The residue to watch on this target is an arginine. It lies on a strand at the middle of the site, carries a full positive charge, and has a long side chain that can be gripped both by an acid and by a greasy neighbor. Around it the surface changes character quickly: an oily patch from a loop and a helix on one side, a mixture of charged residues on the other. The target is cytidine deaminase, the enzyme that converts cytidine to uridine. The binder is a minibinder of 63 residues.

Target, cytidine deaminase: MCNFSPQILVDAAKDAAVKAYAPYSRFRVGAALLASSGRIYAGANVENASYPCGICAERSAVARAVSEGERNFTAIALVAFEGDGEAKGVTPCGMCRQVLGEFASKDGMDVFTLSEGGAIKRYALDELLPHSFSINKKEGGGL
Binder, starting design: QRREVSKKEIEKIEKEYNVKILYHEWNGEPIYAVYDKKTGIYDINPELSELSRKVFKKIRELQ

Every structure and every outcome below is computed, read from predicted models of the complex and not measured at the bench.

The arginine is R39 of the target. In the starting design, binder D43 forms a salt bridge with it, while binder I41 and L48 pack against it. I41 also reaches the target's Y41, R64 and E68. On the oily side, binder L22, H24, W26, I31 and I44 cover target residues that include F4, I8 and A12. Binder K20 pairs with the target's D15, and binder Y42 lies over A12 and I40.

Trial 1 makes three substitutions, Y23H, A33R and T39V. Y23 and A33, on binder strands 1 and 2, only brush the target's I8, and T39, in a loop, offers a backbone hydrogen bond to R64. Entry for this trio against cytidine deaminase: a large predicted regression from the current lead, which stays the starting design. The model does not place the new side chains reliably, so no contacts can be read. One possible factor is the bulk and charge of R33 arriving near oily I8, but the three changes cannot be separated.

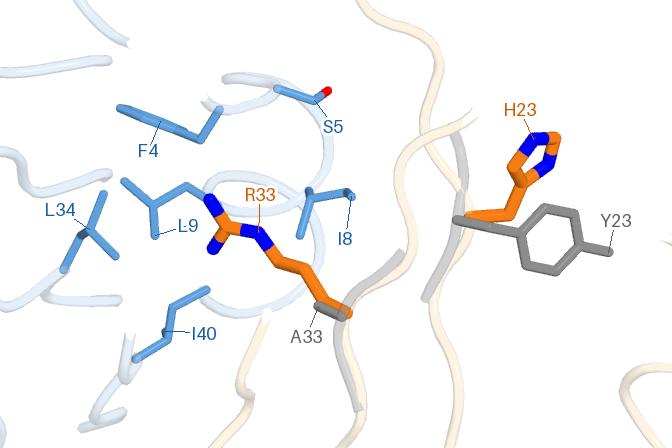
Close-up of A33R and Y23H laid onto the earlier design's pose, with the old side chains gray, the new ones orange and target residues F4, S5, I8, L9, L34 and I40 blue. Here and below, any dashes link polar atoms that lie close in one sampled model; the discussion ignores those that don't recur across predictions.

Trial 2 combines L22I, I41A and Y42M. L22 packs on the target's I8, D11 and A12; I41 packs on R39, Y41, R64 and E68; Y42 packs on A12 and I40 and pairs backbone to backbone with I40. If these three go ahead, the current lead is expected to be much the better binder, so it stands. The new contacts are too uncertain to describe. A41 is far smaller than isoleucine and probably covers less, though the blame may be shared.

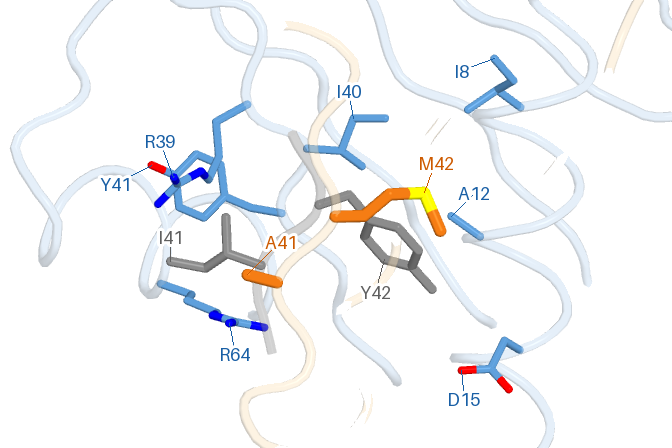
Close-up of Y42M and I41A near target residues I8, A12, D15, R39, I40, Y41 and R64.

Trial 3 returns to the current lead and tries L22Y, H24Y and Y42L. L22 and Y42 have the contacts just described, and H24, between them and W26 on the binder's first strand, packs on the target's Q7 and I8. With this set, the binder is predicted to hold the target less firmly, and the lead is unchanged. Again the model gives no dependable placement. Two side chains grow and one loses its aromatic ring, and nothing here tells which change matters.

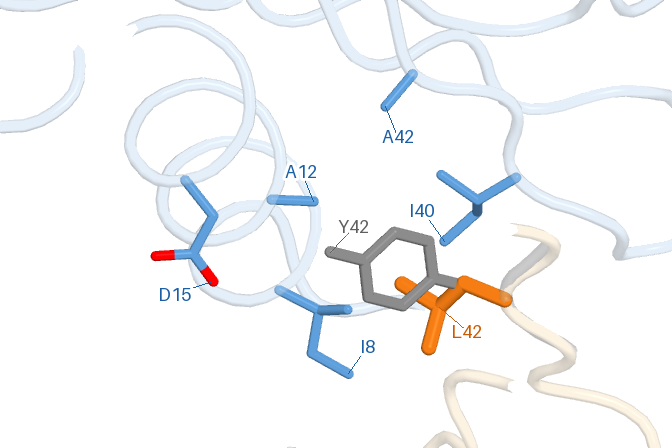
Close-up of Y42L near target residues I8, A12, D15, I40 and A42.

Trial 4 isolates one position with H24F. The histidine packs on Q7 and I8 of the target. Entry for H24F: a predicted regression, and a large one, so the histidine stays. The phenylalanine's contacts cannot be read with confidence. It is still aromatic but has lost the polar ring atoms of histidine, which suggests that this spot, close to polar Q7 and S5, wants more than grease.

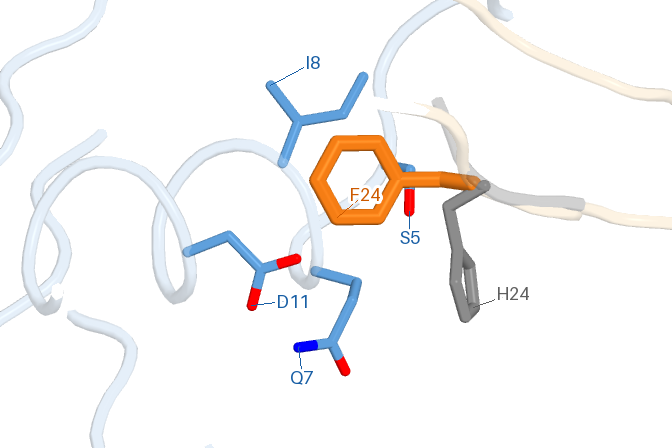
Close-up of H24F near target residues S5, Q7, I8 and D11.

Trial 5 trims L22 to alanine, L22A. The leucine fills space against I8, D11 and A12. If L22A goes ahead, the current lead is expected to remain the better binder, by a plain margin, and L22 is kept. Where A22 ends up is unclear in the model. The likely reason is size: alanine has too little side chain to cover what leucine covers.

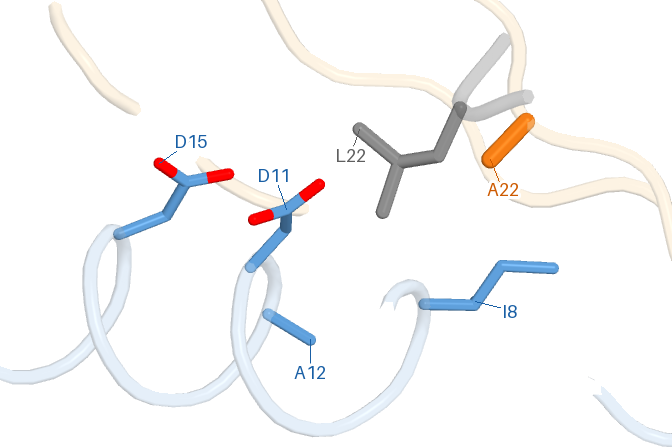
Close-up of L22A near target residues I8, D11, A12 and D15.

Trial 6 moves to the loop after the binder's third strand with I44S. I44 packs on the target's F4, L34, G38 and I40, and its backbone pairs with that of G38. With serine here, the binder is predicted to hold the target less firmly, and I44 stays. No trustworthy contacts emerge for S44. A small polar side chain is probably a poor match for neighbors as oily as F4, L34 and I40.

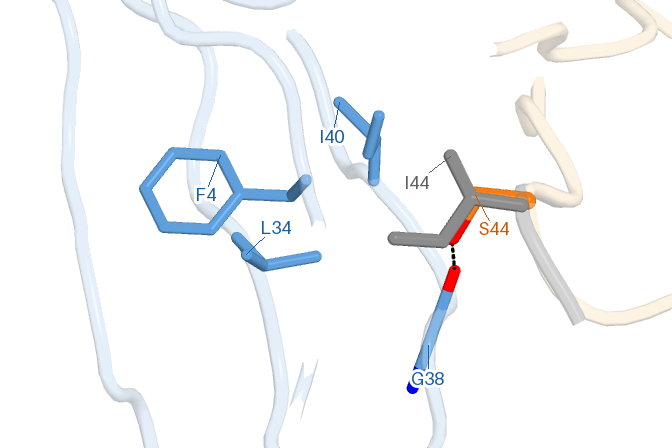
Close-up of I44S near target residues F4, L34, G38 and I40.

Trial 7 changes three neighbors on strand 3: I41D, Y42L and D43E. I41 packs on R39, Y41, R64 and E68, Y42 on A12 and I40, and D43 holds R39 by a salt bridge. Entry for the triple: a large predicted regression from the current lead, still the starting design. The model leaves the new side chains unsettled. D41 would bring a negative charge near the target's E68, a plausible cost, though two arginines are also close and the changes came together.

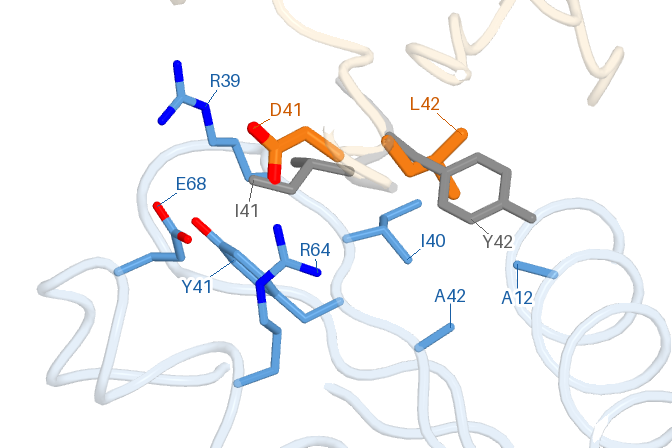
Close-up of Y42L and I41D laid onto the earlier design's pose, near target residues A12, R39, I40, Y41, A42, R64 and E68.

Trial 8 is a single loop substitution, L48N. The leucine packs on the target's G38 and R39, and its backbone hydrogen bonds to R39. If L48N goes ahead, the current lead is expected to be outperformed, so N48 is carried forward. In the model N48 keeps the backbone bond and the packing on R39, and its side chain adds a hydrogen bond to the backbone of S37. Binder Y42 also gains a hydrogen bond to D15. A polar side chain probably suits this exposed backbone better than a greasy one.

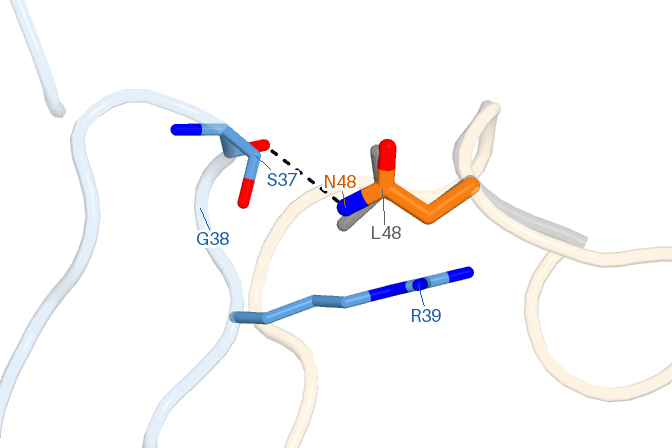
Close-up of L48N near target residues S37, G38 and R39.

Trial 9 builds on the N48 design with N45T. N45, also in the loop, hydrogen bonds through its side chain to the backbone of S37. With N45T, the binder is predicted to hold the target about as firmly, and the current lead keeps N45. T45 makes only slight contact with S37 and G38. The model also loses the bond from Y42 to D15 and the salt bridge from D43 to R39, while I44 gains packing on I40. Such losses would lead one to expect a drop, and the contacts do not explain why none is predicted.

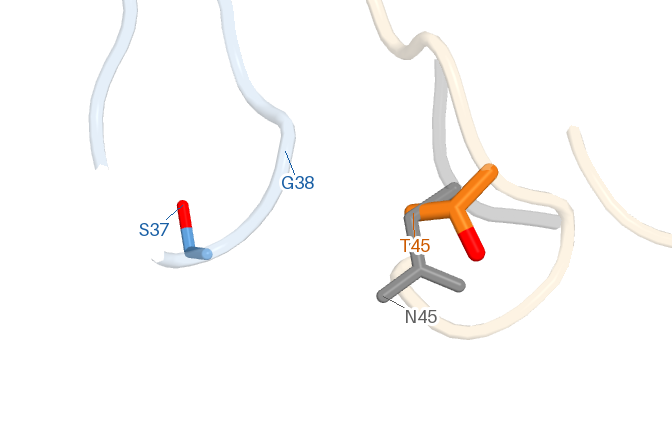
Close-up of N45T near target residues S37 and G38.

Trial 10 removes a side chain altogether, Y35G. On the binder's second strand, Y35 hydrogen bonds to the target's K19. Entry for Y35G: a plain predicted regression, so the tyrosine stays. G35 has no lasting contact with the target. Backbone bonds from K37 and K38 to K19, and from G40 to A42, appear in its place, but the salt bridge from K20 to D15 goes, as does I41's packing on E68. Glycine has no side chain to offer K19, and the new backbone bonds do not seem to make up for it.

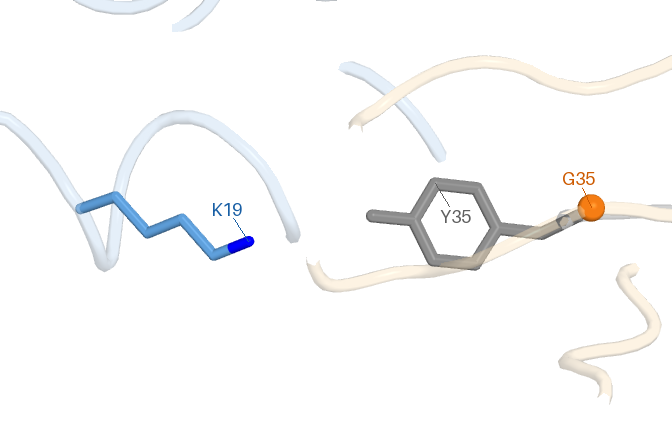
Close-up of Y35G near target residue K19.

Trial 11 asks how particular position 41 is, with I41L. The isoleucine packs on R39, Y41, R64 and E68. If I41L goes ahead, the current lead is expected to be much the better binder, and I41 stays. L41 still packs on R39, Y41 and R64 but loses E68, while D43 adds packing on R39. The two side chains are equally greasy and equal in size, so shape is the likelier issue, although one lost contact hardly accounts for so large a drop.

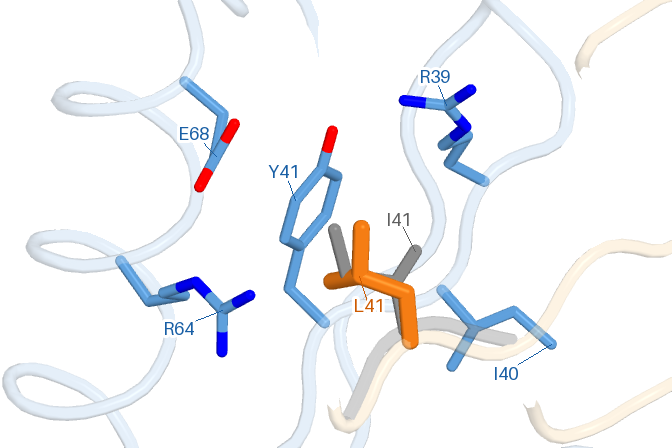
Close-up of I41L near target residues R39, I40, Y41, R64 and E68.

Trial 12 pairs I31E and I44Y with N48A. I31 packs on F4, S5 and I8; I44 packs on C2, F4 and G38 and pairs with G38's backbone; N48 has the bonds to S37 and R39 described above. With all three, the binder is predicted to hold the target far less firmly, and none is kept. Y44 does well on paper, packing on F4 and I8 and bonding to the backbone of S5, and W26 gains contacts with C2 and F4. E31, however, merely grazes its neighbors, and A48 loses both hydrogen bonds. A charged residue beside F4 and I8 is a reasonable suspect, but not a proven one.

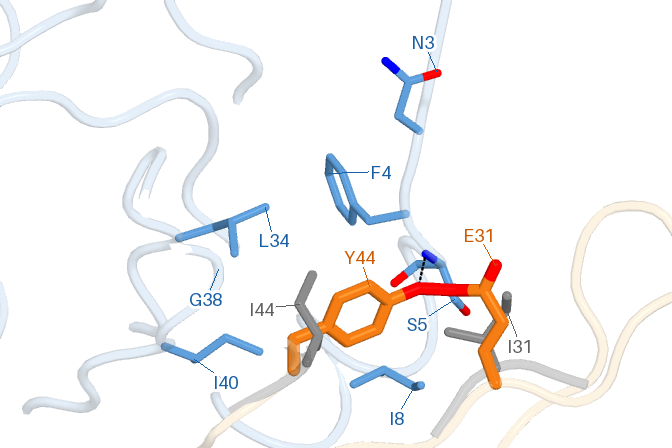
Close-up of I44Y and I31E near target residues N3, F4, S5, I8, L34, G38 and I40.

Trial 13 joins L22I, Y42F and N48D. L22 covers I8, D11 and A12; Y42 packs on A12 and I40 and hydrogen bonds to D15; N48 bonds to S37 and R39. Entry for the trio: a large predicted regression, leaving the current lead in place. The model cannot settle the new contacts. F42 has no hydroxyl with which to bond to D15, which may contribute, but the other two changes may weigh as much.

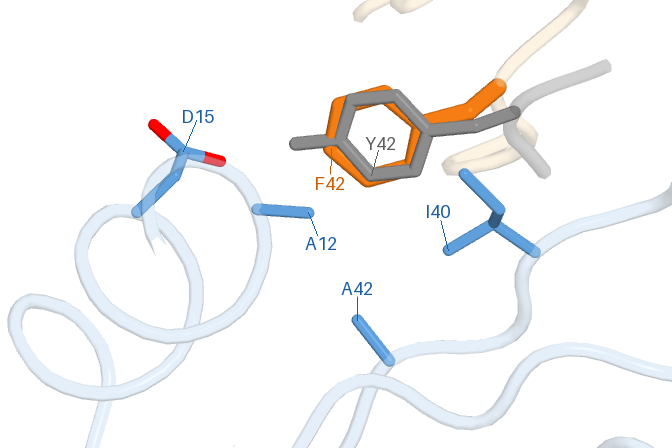
Close-up of Y42F near target residues A12, D15, I40 and A42.

Trial 14 lengthens an acid, D43E. D43 forms the salt bridge with R39. If D43E goes ahead, the current lead is expected to be roughly matched, not beaten, so D43 is retained. E43 keeps the salt bridge, while N45 loses its bond to the backbone of S37. Both side chains carry the same negative charge, which is probably what R39 asks for.

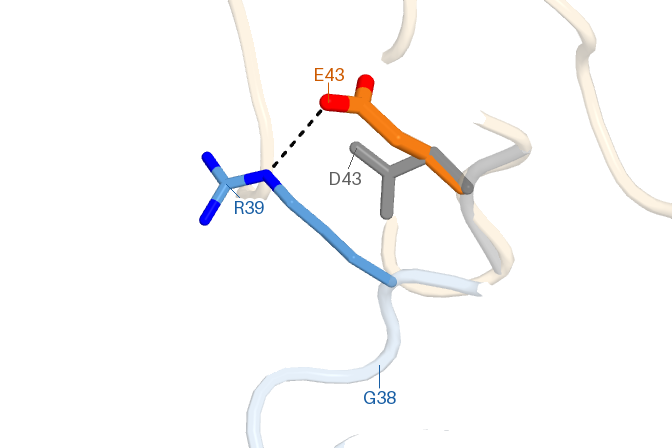
Close-up of D43E near target residues G38 and R39.

Trial 15 puts an acid one position earlier, Y42E. Y42 packs on A12 and I40, bonds to D15, and pairs with I40 through its backbone. With Y42E, the binder is predicted to hold the target far less firmly, and the tyrosine stays. E42 has no reliable placement. It would set a negative charge near D15, also negative, and give up the aromatic ring, so repulsion and lost packing are both likely.

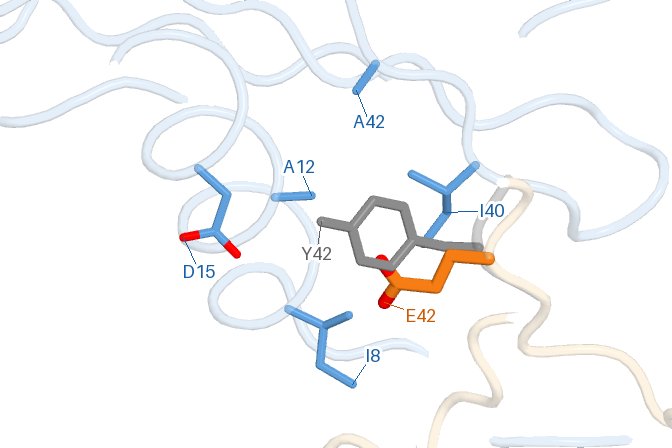
Close-up of Y42E near target residues I8, A12, D15, I40 and A42.

Trial 16 revisits strand 2 with I31Q. The isoleucine packs on F4, S5 and I8. Entry for I31Q: a predicted improvement on the current lead, so Q31 joins N48 in the design carried forward. Q31 still packs on F4 and now hydrogen bonds to the backbone of S5, and W26 gains packing on F4. Glutamine is polar without being charged, which probably lets it use the loop's backbone while staying close to the phenylalanine.

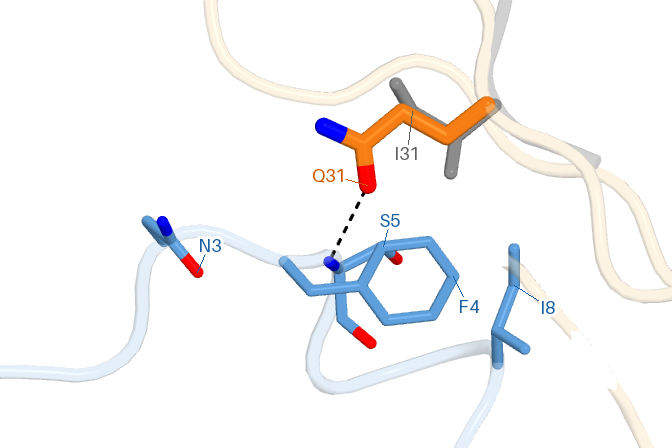
Close-up of I31Q near target residues N3, F4, S5 and I8.

Trial 17 takes the Q31 design and adds H24S, I44M and S52T. In this lead H24 hydrogen bonds to S5 and packs on Q7 and I8; I44 packs on F4 and G38 and pairs with G38's backbone; S52, on the second helix, touches nothing on the target. If the three go ahead, the current lead is expected to be outperformed, and all three are carried forward. S24 keeps the bond to S5 and the packing on I8. M44 packs on I8 and I40 and keeps the backbone pairing, while T52 still touches nothing. Long, greasy methionine plausibly suits the oily patch, but the gain belongs to the set.

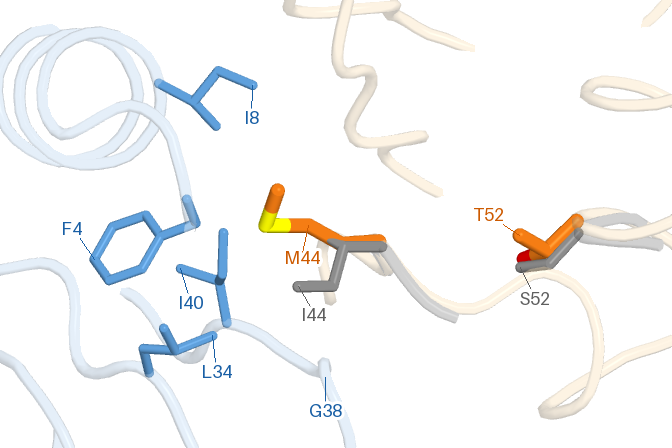
Close-up of I44M and S52T near target residues F4, I8, L34, G38 and I40.

Trial 18 tests I41A alone on this newer lead. I41 packs on R39, Y41, R64 and E68. With I41A, the binder is predicted to hold the target far less firmly, and I41 stays. A41 packs only on Y41, though W26 gains a bond to the backbone of F4. Lost size is the likely reason: alanine cannot reach the charged residues that isoleucine covers.

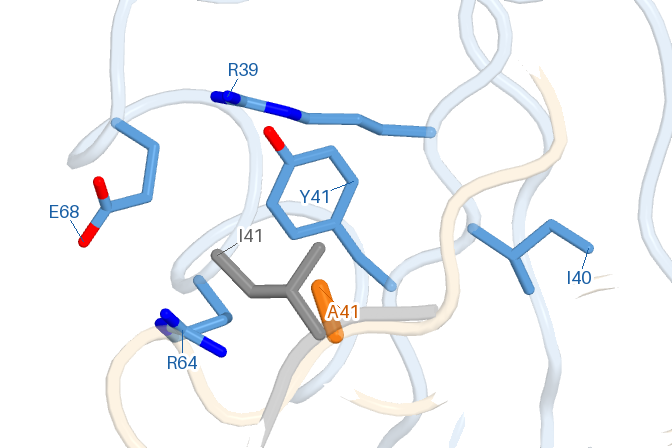
Close-up of I41A near target residues R39, I40, Y41, R64 and E68.

Trial 19 alters the fringe with R2K, Y23V and G40E. R2 touches nothing on the target, Y23 brushes I8, and G40 brushes R64. Entry for the trio: no real predicted change from the current lead, which is kept as it is. K2 and V23 have no lasting contact, and E40 comes only loosely near K19 and R64. Its charge is opposite to theirs, but without a firm contact it probably counts for little.

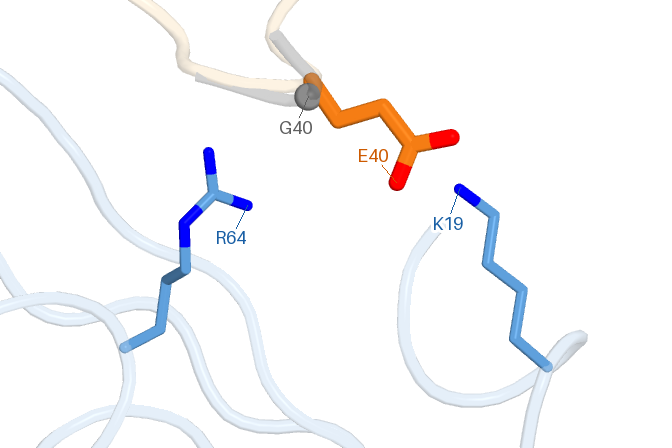
Close-up of G40E near target residues K19 and R64.

The overall best is therefore the design from trial 17, which differs from the start by H24S, I31Q, I44M, L48N and S52T. It is predicted to be a far better binder than the starting design, with a confidently modelled interface.

Final design: QRREVSKKEIEKIEKEYNVKILYSEWNGEPQYAVYDKKTGIYDMNPENSELTRKVFKKIRELQ

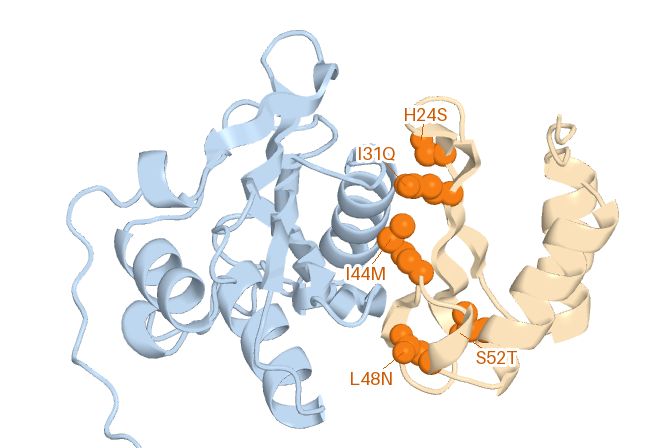
The whole final complex, target pale blue and binder pale orange, with the side chains that differ from the start as orange spheres.

What does this target want from a binder? Around R39, the predictions favor isoleucine at binder position 41: alanine and leucine, each tried alone, both cost a great deal. They favor an acid at 43, where aspartate and glutamate come out about equal, and asparagine at 48, which serves both R39 and the backbone of S37. Position 45 seems more forgiving, since threonine roughly matches asparagine.

Toward D15 and K19, the predictions favor tyrosine at 42, with its ring over A12 and I40 and a hydrogen bond to D15. Glutamate there is strongly disfavored; leucine, methionine and phenylalanine appear only in sets that lose, so their own cost is unknown. Tyrosine at 35 is worth keeping for K19. Leucine at 22 beats alanine, while isoleucine and tyrosine were never tested there alone.

On the oily side, the predictions favor modest polarity where the loop's backbone is within reach and grease where it is not. Glutamine at 31 does better than isoleucine, while glutamate fell within a losing set. At 24, phenylalanine is strongly disfavored and serine belongs to a winning set. At 44, serine is disfavored and methionine belongs to that same winning set. K20 and W26 hold contacts throughout the final model but were never varied, so their importance is assumed, not tested. The things to avoid are shrinking the residues that fill space, placing an acid next to D15, and spending effort on fringe positions that never make a firm contact.